The surface that this nanobody covers on its target, a Roadblock/LAMTOR2 domain-containing protein, is assembled from a helix, neighboring strands and nearby loops. Aromatic and aliphatic side chains make up much of it, with several charged groups among them.

Target sequence: MANHIITGLVDGESILSAALCDADGFTIERTSTDFSPNFLHEILDYSDKSDLVTIVGENYSIVISKVETGHIVIIQTPNGGNLGKARMKLSKACKEIVPYL

Starting nanobody: QVQLVESGGGLVQAGGSLRLSCAASGFTGSRNLMNWFRRAPGKEREFVAAINSDGSLKFYTDSVQGRFTISRDHAKNTVSLQMNSLRPEDTAVYYCAAFVESRGRRYTYWGQGTRVTVSA

Structure prediction before any mutation:
Amino acid sequence: MANHIITGLVDGESILSAALCDADGFTIERTSTDFSPNFLHEILDYSDKSDLVTIVGENYSIVISKVETGHIVIIQTPNGGNLGKARMKLSKACKEIVPYL
Amino acid sequence: QVQLVESGGGLVQAGGSLRLSCAASGFTGSRNLMNWFRRAPGKEREFVAAINSDGSLKFYTDSVQGRFTISRDHAKNTVSLQMNSLRPEDTAVYYCAAFVESRGRRYTYWGQGTRVTVSA
Repeated sequence: MANHIITGLVDGESILSAALCDADGFTIERTSTDFSPNFLHEILDYSDKSDLVTIVGENYSIVISKVETGHIVIIQTPNGGNLGKARMKLSKACKEIVPYL
Repeated sequence: QVQLVESGGGLVQAGGSLRLSCAASGFTGSRNLMNWFRRAPGKEREFVAAINSDGSLKFYTDSVQGRFTISRDHAKNTVSLQMNSLRPEDTAVYYCAAFVESRGRRYTYWGQGTRVTVSA
């Protein structure tokens, strides 16, 4: 059930890849073997008073969000894409996934 | 012992440039993410930039993208932050941080910080 929420984030447009990590940052689920979110959760952990952080890469951007259980959802978004839509979908998924964690 | 030592901070006018350096020692061969964070007076610590072990991936906070460039020199074991087109809002203490993984264990190391002041 949690897997369907994570895979459901990917639309090939606003969200290209997604991953679910435990509180220690180890990957539980990911939509692509090429998407390795190693260490990215720590950027969120050390960004004070933030449940969500967006970071911009050369070829894509990453949005990192904490779930109330302590789990982390990370999405890969295209640069110049609809970040607002991506963040809305991510926020909804973080709420919906809670019962399955 | 892992040590991170920042240098290169100072006073600069708006529109100017500075180059920060972080000398790293003590974690040769480990998977790592090297980072710059900053804390402005009266504000909370925020992420600035990151670079992975082989330098193939670089990430920036939105407000510095296009103005700041992170790089690393494996021979000198240093990480640098080139800061161009500086604004007064970039005034902060800048911290080097290393997120390191070794044999399934994770470690976080912080430098002492270097102060950057951008005057109008």

All structures and binding effects described here are computed, not measured. Numbering runs sequentially along each chain and follows no antibody convention.

At the start, the binder's CDR1 and CDR3 loops gather around target Phe39, Glu42 and Ile43, while Phe59 of CDR2 lies across the strands. Framework side chains meet target Tyr46 and form salt bridges with target Asp48 and Lys49. Each variant is built on, and compared with, the best design so far, called the parent.

The first variant combines N32E in CDR1 with R106P in CDR3. Asn32 only grazes target Phe39, whereas Arg106 hydrogen-bonds to target His41 and the backbone of Asp24. Predicted binding moves downward. Proline can make neither bond, and binder Thr108 also loses its hydrogen bond to target Glu42. These losses may contribute, but the effects of the two substitutions cannot be separated here.

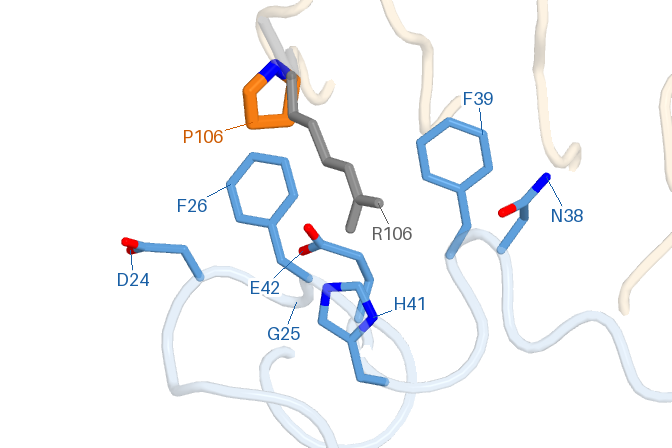
R106P is shown near target Asp24, His41 and Glu42, with the old side chain gray, the new one orange and the target residues blue. Here and below, any dashes link polar atoms that lie close in one sampled model; the text follows the consensus of the predictions, so the two can differ.

N32L places a hydrophobic side chain where the asparagine brushes target Phe39. Modelled binding is severely impaired. Leucine finds no lasting contact, and binder Arg31 comes away from Phe39, which suggests that position 32 helps to shape CDR1.

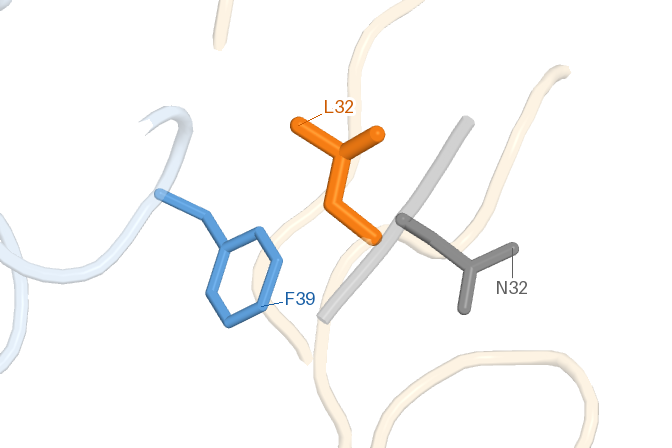
N32L is shown beside target Phe39.

E101Y replaces a CDR3 glutamate that rests against target Phe39. This variant is predicted to bind less well. Tyrosine keeps the contact, but its surroundings adjust: binder Arg106 gains a salt bridge to target Glu42, while binder Arg31 and Leu33 leave target Phe39 and Ile43, respectively. The ring may disturb more packing than it adds.

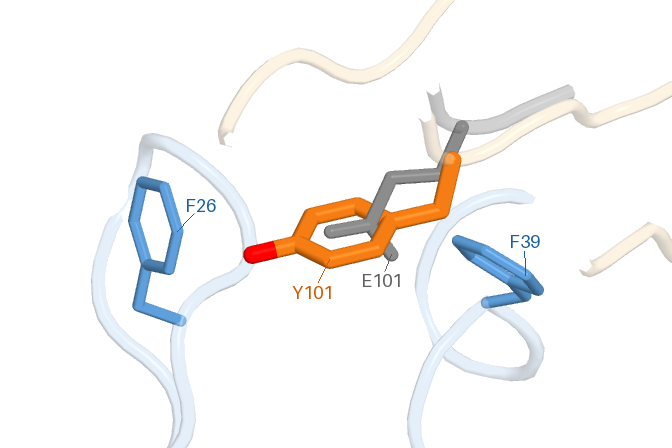
E101Y is shown with target Phe26 and Phe39.

E101F exchanges the same glutamate, next to target Phe39, for a ring with no hydroxyl. The variant is computed to be a much weaker binder than the parent. No reliable bound structure emerges, so contacts cannot supply a reason.

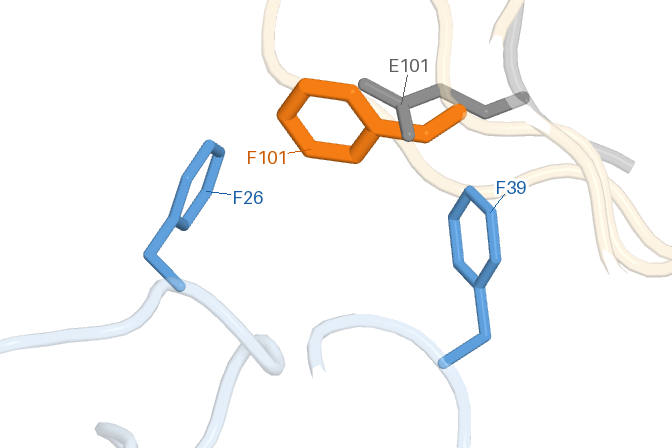
E101F is shown with target Phe26 and Phe39.

R31D reverses the charge of a CDR1 residue that lies against target Asn38 and Phe39. In the model it is favorable to binding, and this variant becomes the parent. Aspartate retains only the packing against Phe39, so the contacts do not explain the gain. A short side chain may simply fit this edge of the site more easily.

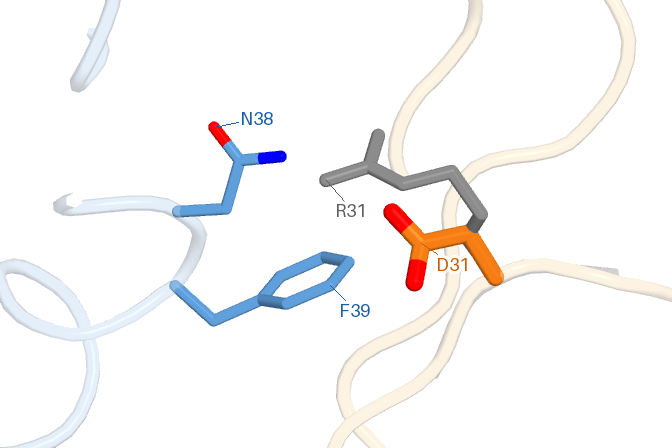
R31D is shown with target Asn38 and Phe39.

N32E, now made alone, alters the asparagine at the fringe of target Phe39. The prediction classes it as affinity-reducing. Glutamate makes the same glancing contact. Since leucine also fares poorly, the value of asparagine probably lies in the conformation of the loop.

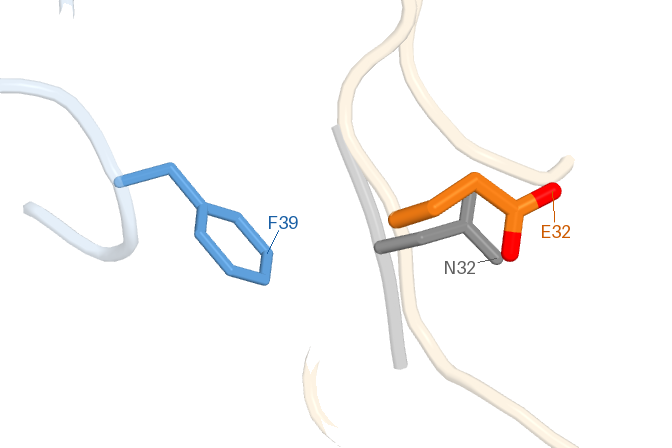
N32E is shown beside target Phe39.

L33I and F99Y are introduced together. Binder Leu33 touches target Phe39 and Ile43, and binder Phe99 spans those two as well as Glu42 and Tyr46. Predicted binding falls steeply, and the complex cannot be modelled with confidence. A hydroxyl may be hard to accommodate in so enclosed a position, or the β-branched isoleucine may distort CDR1.

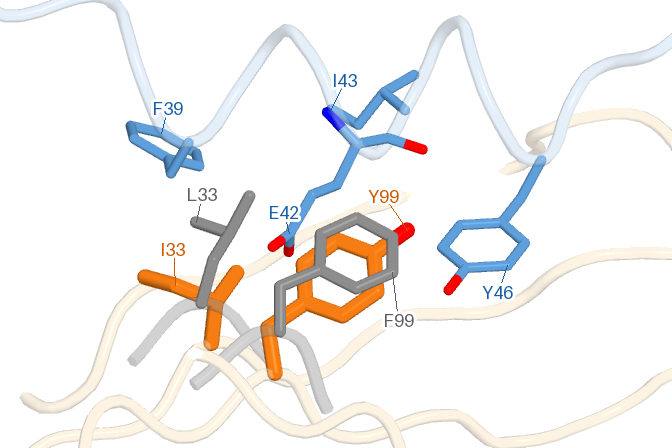
F99Y and L33I are shown with target Phe39, Glu42, Ile43 and Tyr46.

E101V puts a small hydrophobic residue in place of the glutamate against target Phe39. Computed binding is impaired, although valine still meets the ring. Taken with tyrosine and phenylalanine, this suggests that the charge or flexibility of glutamate matters more than added hydrophobic character.

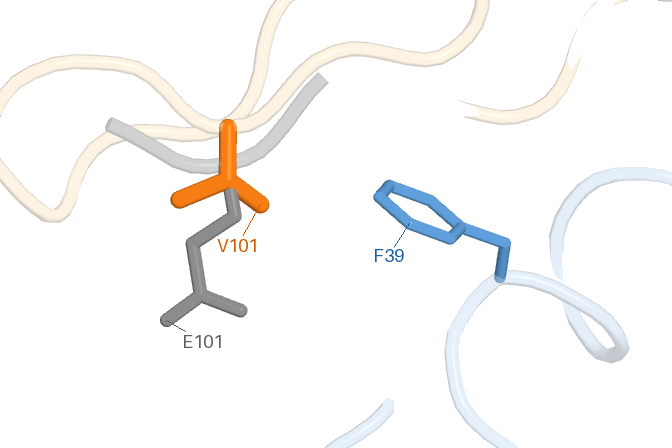
E101V is shown beside target Phe39.

T108H changes a CDR3 threonine that hydrogen-bonds to target Glu42 and leans on Tyr46. The variant is expected to bind far worse. Yet histidine packs against and hydrogen-bonds to both residues, and binder Arg106 gains contacts too, while the salt bridge from binder Arg45 to target Asp48 disappears. The larger side chain may win its local contacts at the expense of the framework's fit.

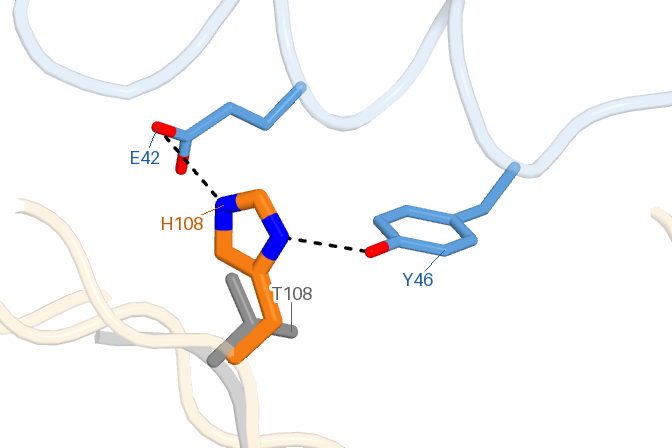
T108H is shown with target Glu42 and Tyr46.

L33M is paired with L57E. Leu33 sits against target Phe39 and Ile43, while Leu57, in CDR2, scarcely reaches target Tyr60. This variant is predicted to be a stronger binder than the parent, and both substitutions are carried forward. Glu57 hydrogen-bonds to target Tyr60, and Met33 keeps Phe39 but releases Ile43. Binder Arg106 settles against target Phe26 and Phe39 and forms a salt bridge with Glu42, which loses its bond to binder Thr108. The new hydrogen bond and the repacking are both plausible causes, and neither substitution can be credited alone.

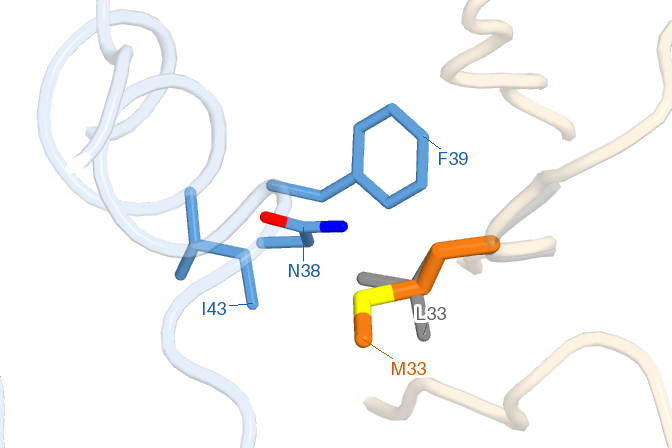
L33M is shown with target Asn38, Phe39 and Ile43.

D31I and N35R both fall in CDR1. In the current parent, Asp31 hydrogen-bonds to target Asn38 and touches Phe39, and Asn35 makes marginal contact with target Ile43. The pair appears strongly unfavorable to modelled binding. Ile31 has no steady partner, Arg35 only skims target Glu42, and the nanobody shifts on the surface, breaking framework bonds to target Tyr46 and Asp48. A long, charged side chain in place of a compact one could force that movement, though the loss of Asp31 may contribute.

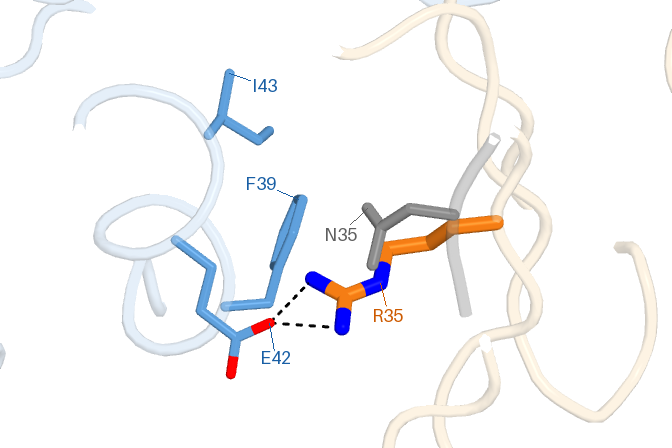
N35R is shown with target Phe39, Glu42 and Ile43.

F99Y is next combined with R106S. Phe99 covers target Phe39 and the adjoining helix, while Arg106 now hydrogen-bonds to the backbone of target Gly25 in addition to meeting Phe26, Phe39 and Glu42. The computation classes the pair as sharply affinity-reducing and yields no dependable structure. Both variants containing Tyr99 behave this way, which casts suspicion on the hydroxyl without isolating it.

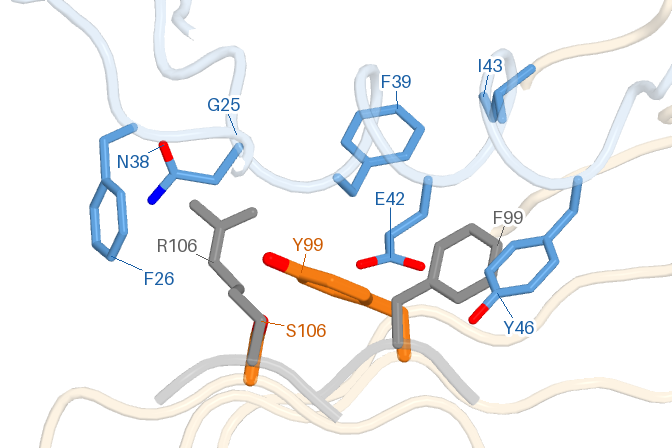
F99Y and R106S are shown with target Gly25, Phe26, Phe39, Glu42 and Tyr46.

R106G removes the side chain that reaches target Gly25, Phe26, Phe39 and Glu42. Per the model, binding declines. Glycine holds no stable contact with the target. Arginine probably suits this spot because its long stem can lie against aromatic rings while its charged tip engages a carboxylate and a backbone carbonyl.

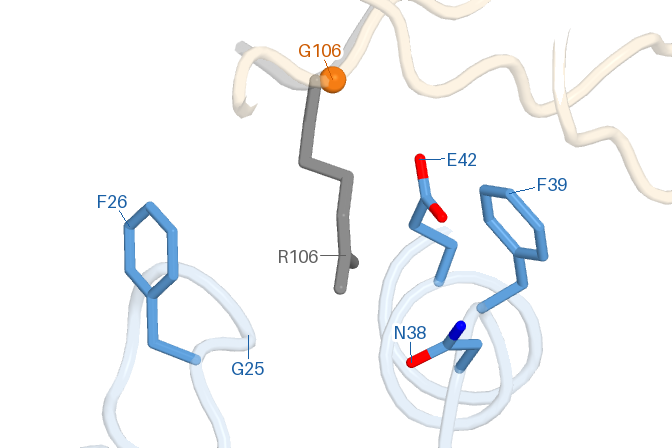
R106G is shown with target Gly25, Phe26, Phe39 and Glu42.

E57R and R106I replace, respectively, the binder's hydrogen-bond partner for target Tyr60 and the arginine paired with target Glu42. Predicted binding is impaired. Arg57 still bonds to the tyrosine, and Ile106 touches target Phe39 and Glu42, but the salt bridge and the contacts with Gly25 and Phe26 are gone. Binder Asp31 also loses its bond to target Asn38. Packing alone seems a poor replacement for arginine, although the charge reversal at position 57 may share the cost.

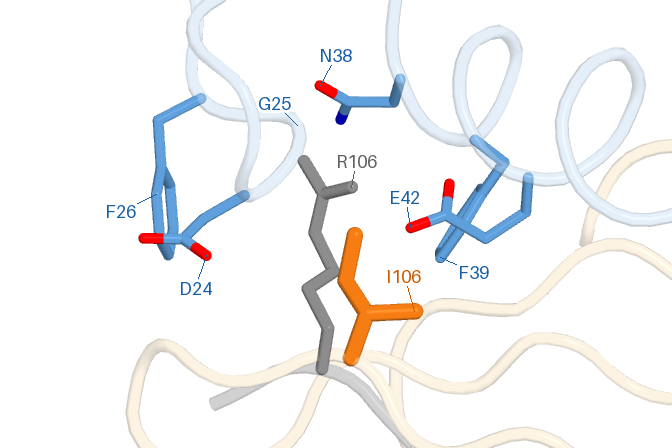
R106I is shown with target Gly25, Phe26, Phe39 and Glu42.

F99T with R106E shrinks the residue lying on the target helix and reverses the charge facing target Glu42. The variant is predicted to bind much worse, and its placement on the target is unresolved. Lost aromatic packing and repulsion between carboxylates are both reasonable explanations.

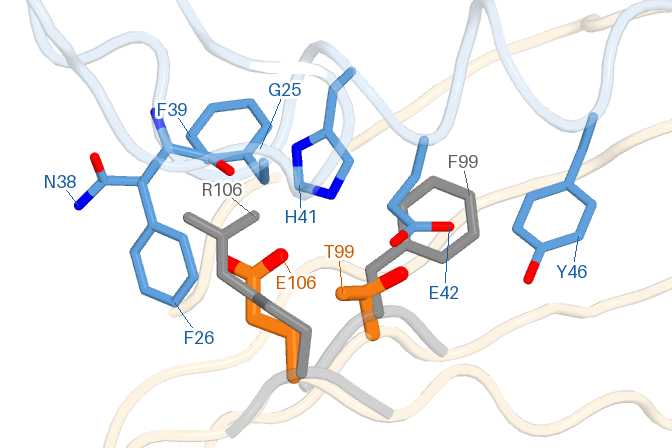
R106E and F99T are shown with target Phe26, Phe39, Glu42 and Tyr46.

E57V and F59V place two valines in CDR2. Glu57 bonds to target Tyr60, and Phe59 spreads over target Ile55, Gly57, Tyr60 and Ile62. The result is a far weaker binder than the parent in the model. Val57 hardly reaches the tyrosine, and Val59 meets only target Ile55 and Val56. The pair probably suffers from giving up a hydrogen bond and broad hydrophobic cover at once.

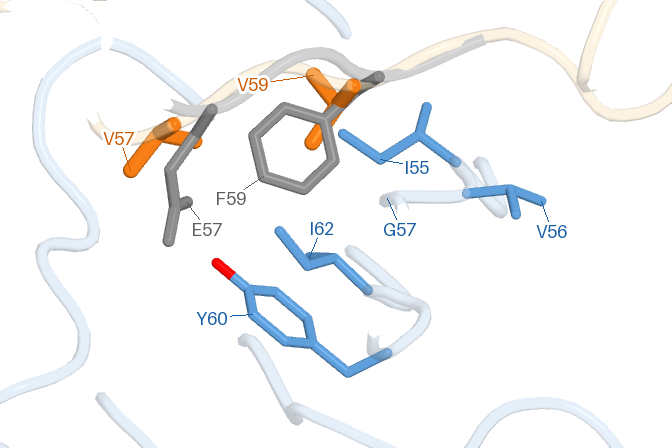
F59V and E57V are shown with target Ile55, Val56, Gly57, Tyr60 and Ile62.

The best design overall carries R31D, L33M and L57E. It is predicted to bind far better than the starting nanobody, and its interface is modelled with confidence.

Final sequence: QVQLVESGGGLVQAGGSLRLSCAASGFTGSDNMMNWFRRAPGKEREFVAAINSDGSEKFYTDSVQGRFTISRDHAKNTVSLQMNSLRPEDTAVYYCAAFVESRGRRYTYWGQGTRVTVSA

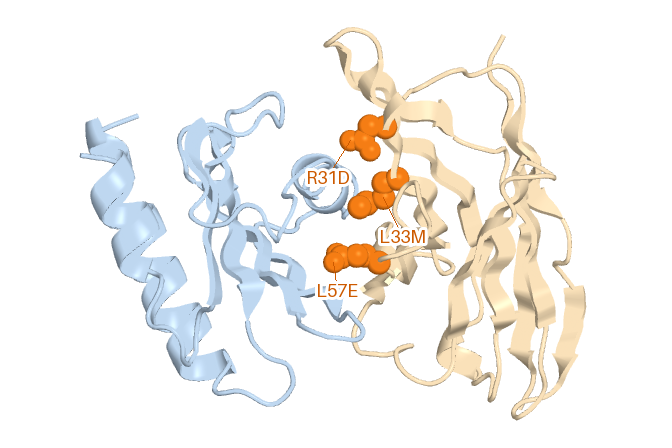
The whole final complex is shown with the target pale blue, the binder pale orange and the side chains that differ from the start as orange spheres.

The predictions favor a binder that covers this target's hydrophobic surface and meets its polar groups precisely. Binder Phe99 lies over target Phe39 and the helix, and binder Phe59 over the strands; replacing either fares very poorly, though each is changed only alongside another substitution. Around them, the preferred binder residues are Arg106, to engage target Glu42 and the nearby rings, a short acidic Asp31 beside target Asn38, and the combination of flexible Met33 with Glu57, a hydrogen-bond partner for target Tyr60. The framework contacts are never varied, but in the model binder Phe37, Arg45 and Trp110 surround target Tyr46, and binder Arg39, Glu44 and Arg45 complement the charges of target Asp48 and Lys49.

The predictions also favor retaining binder Asn32, Glu101 and a small Thr108. They argue against leucine or glutamate at position 32, aromatic or hydrophobic residues at 101, and the loss of arginine at 106. Bulk at 108, and possibly at 35, is likewise disfavored, since it comes with broken framework bonds even where new contacts form.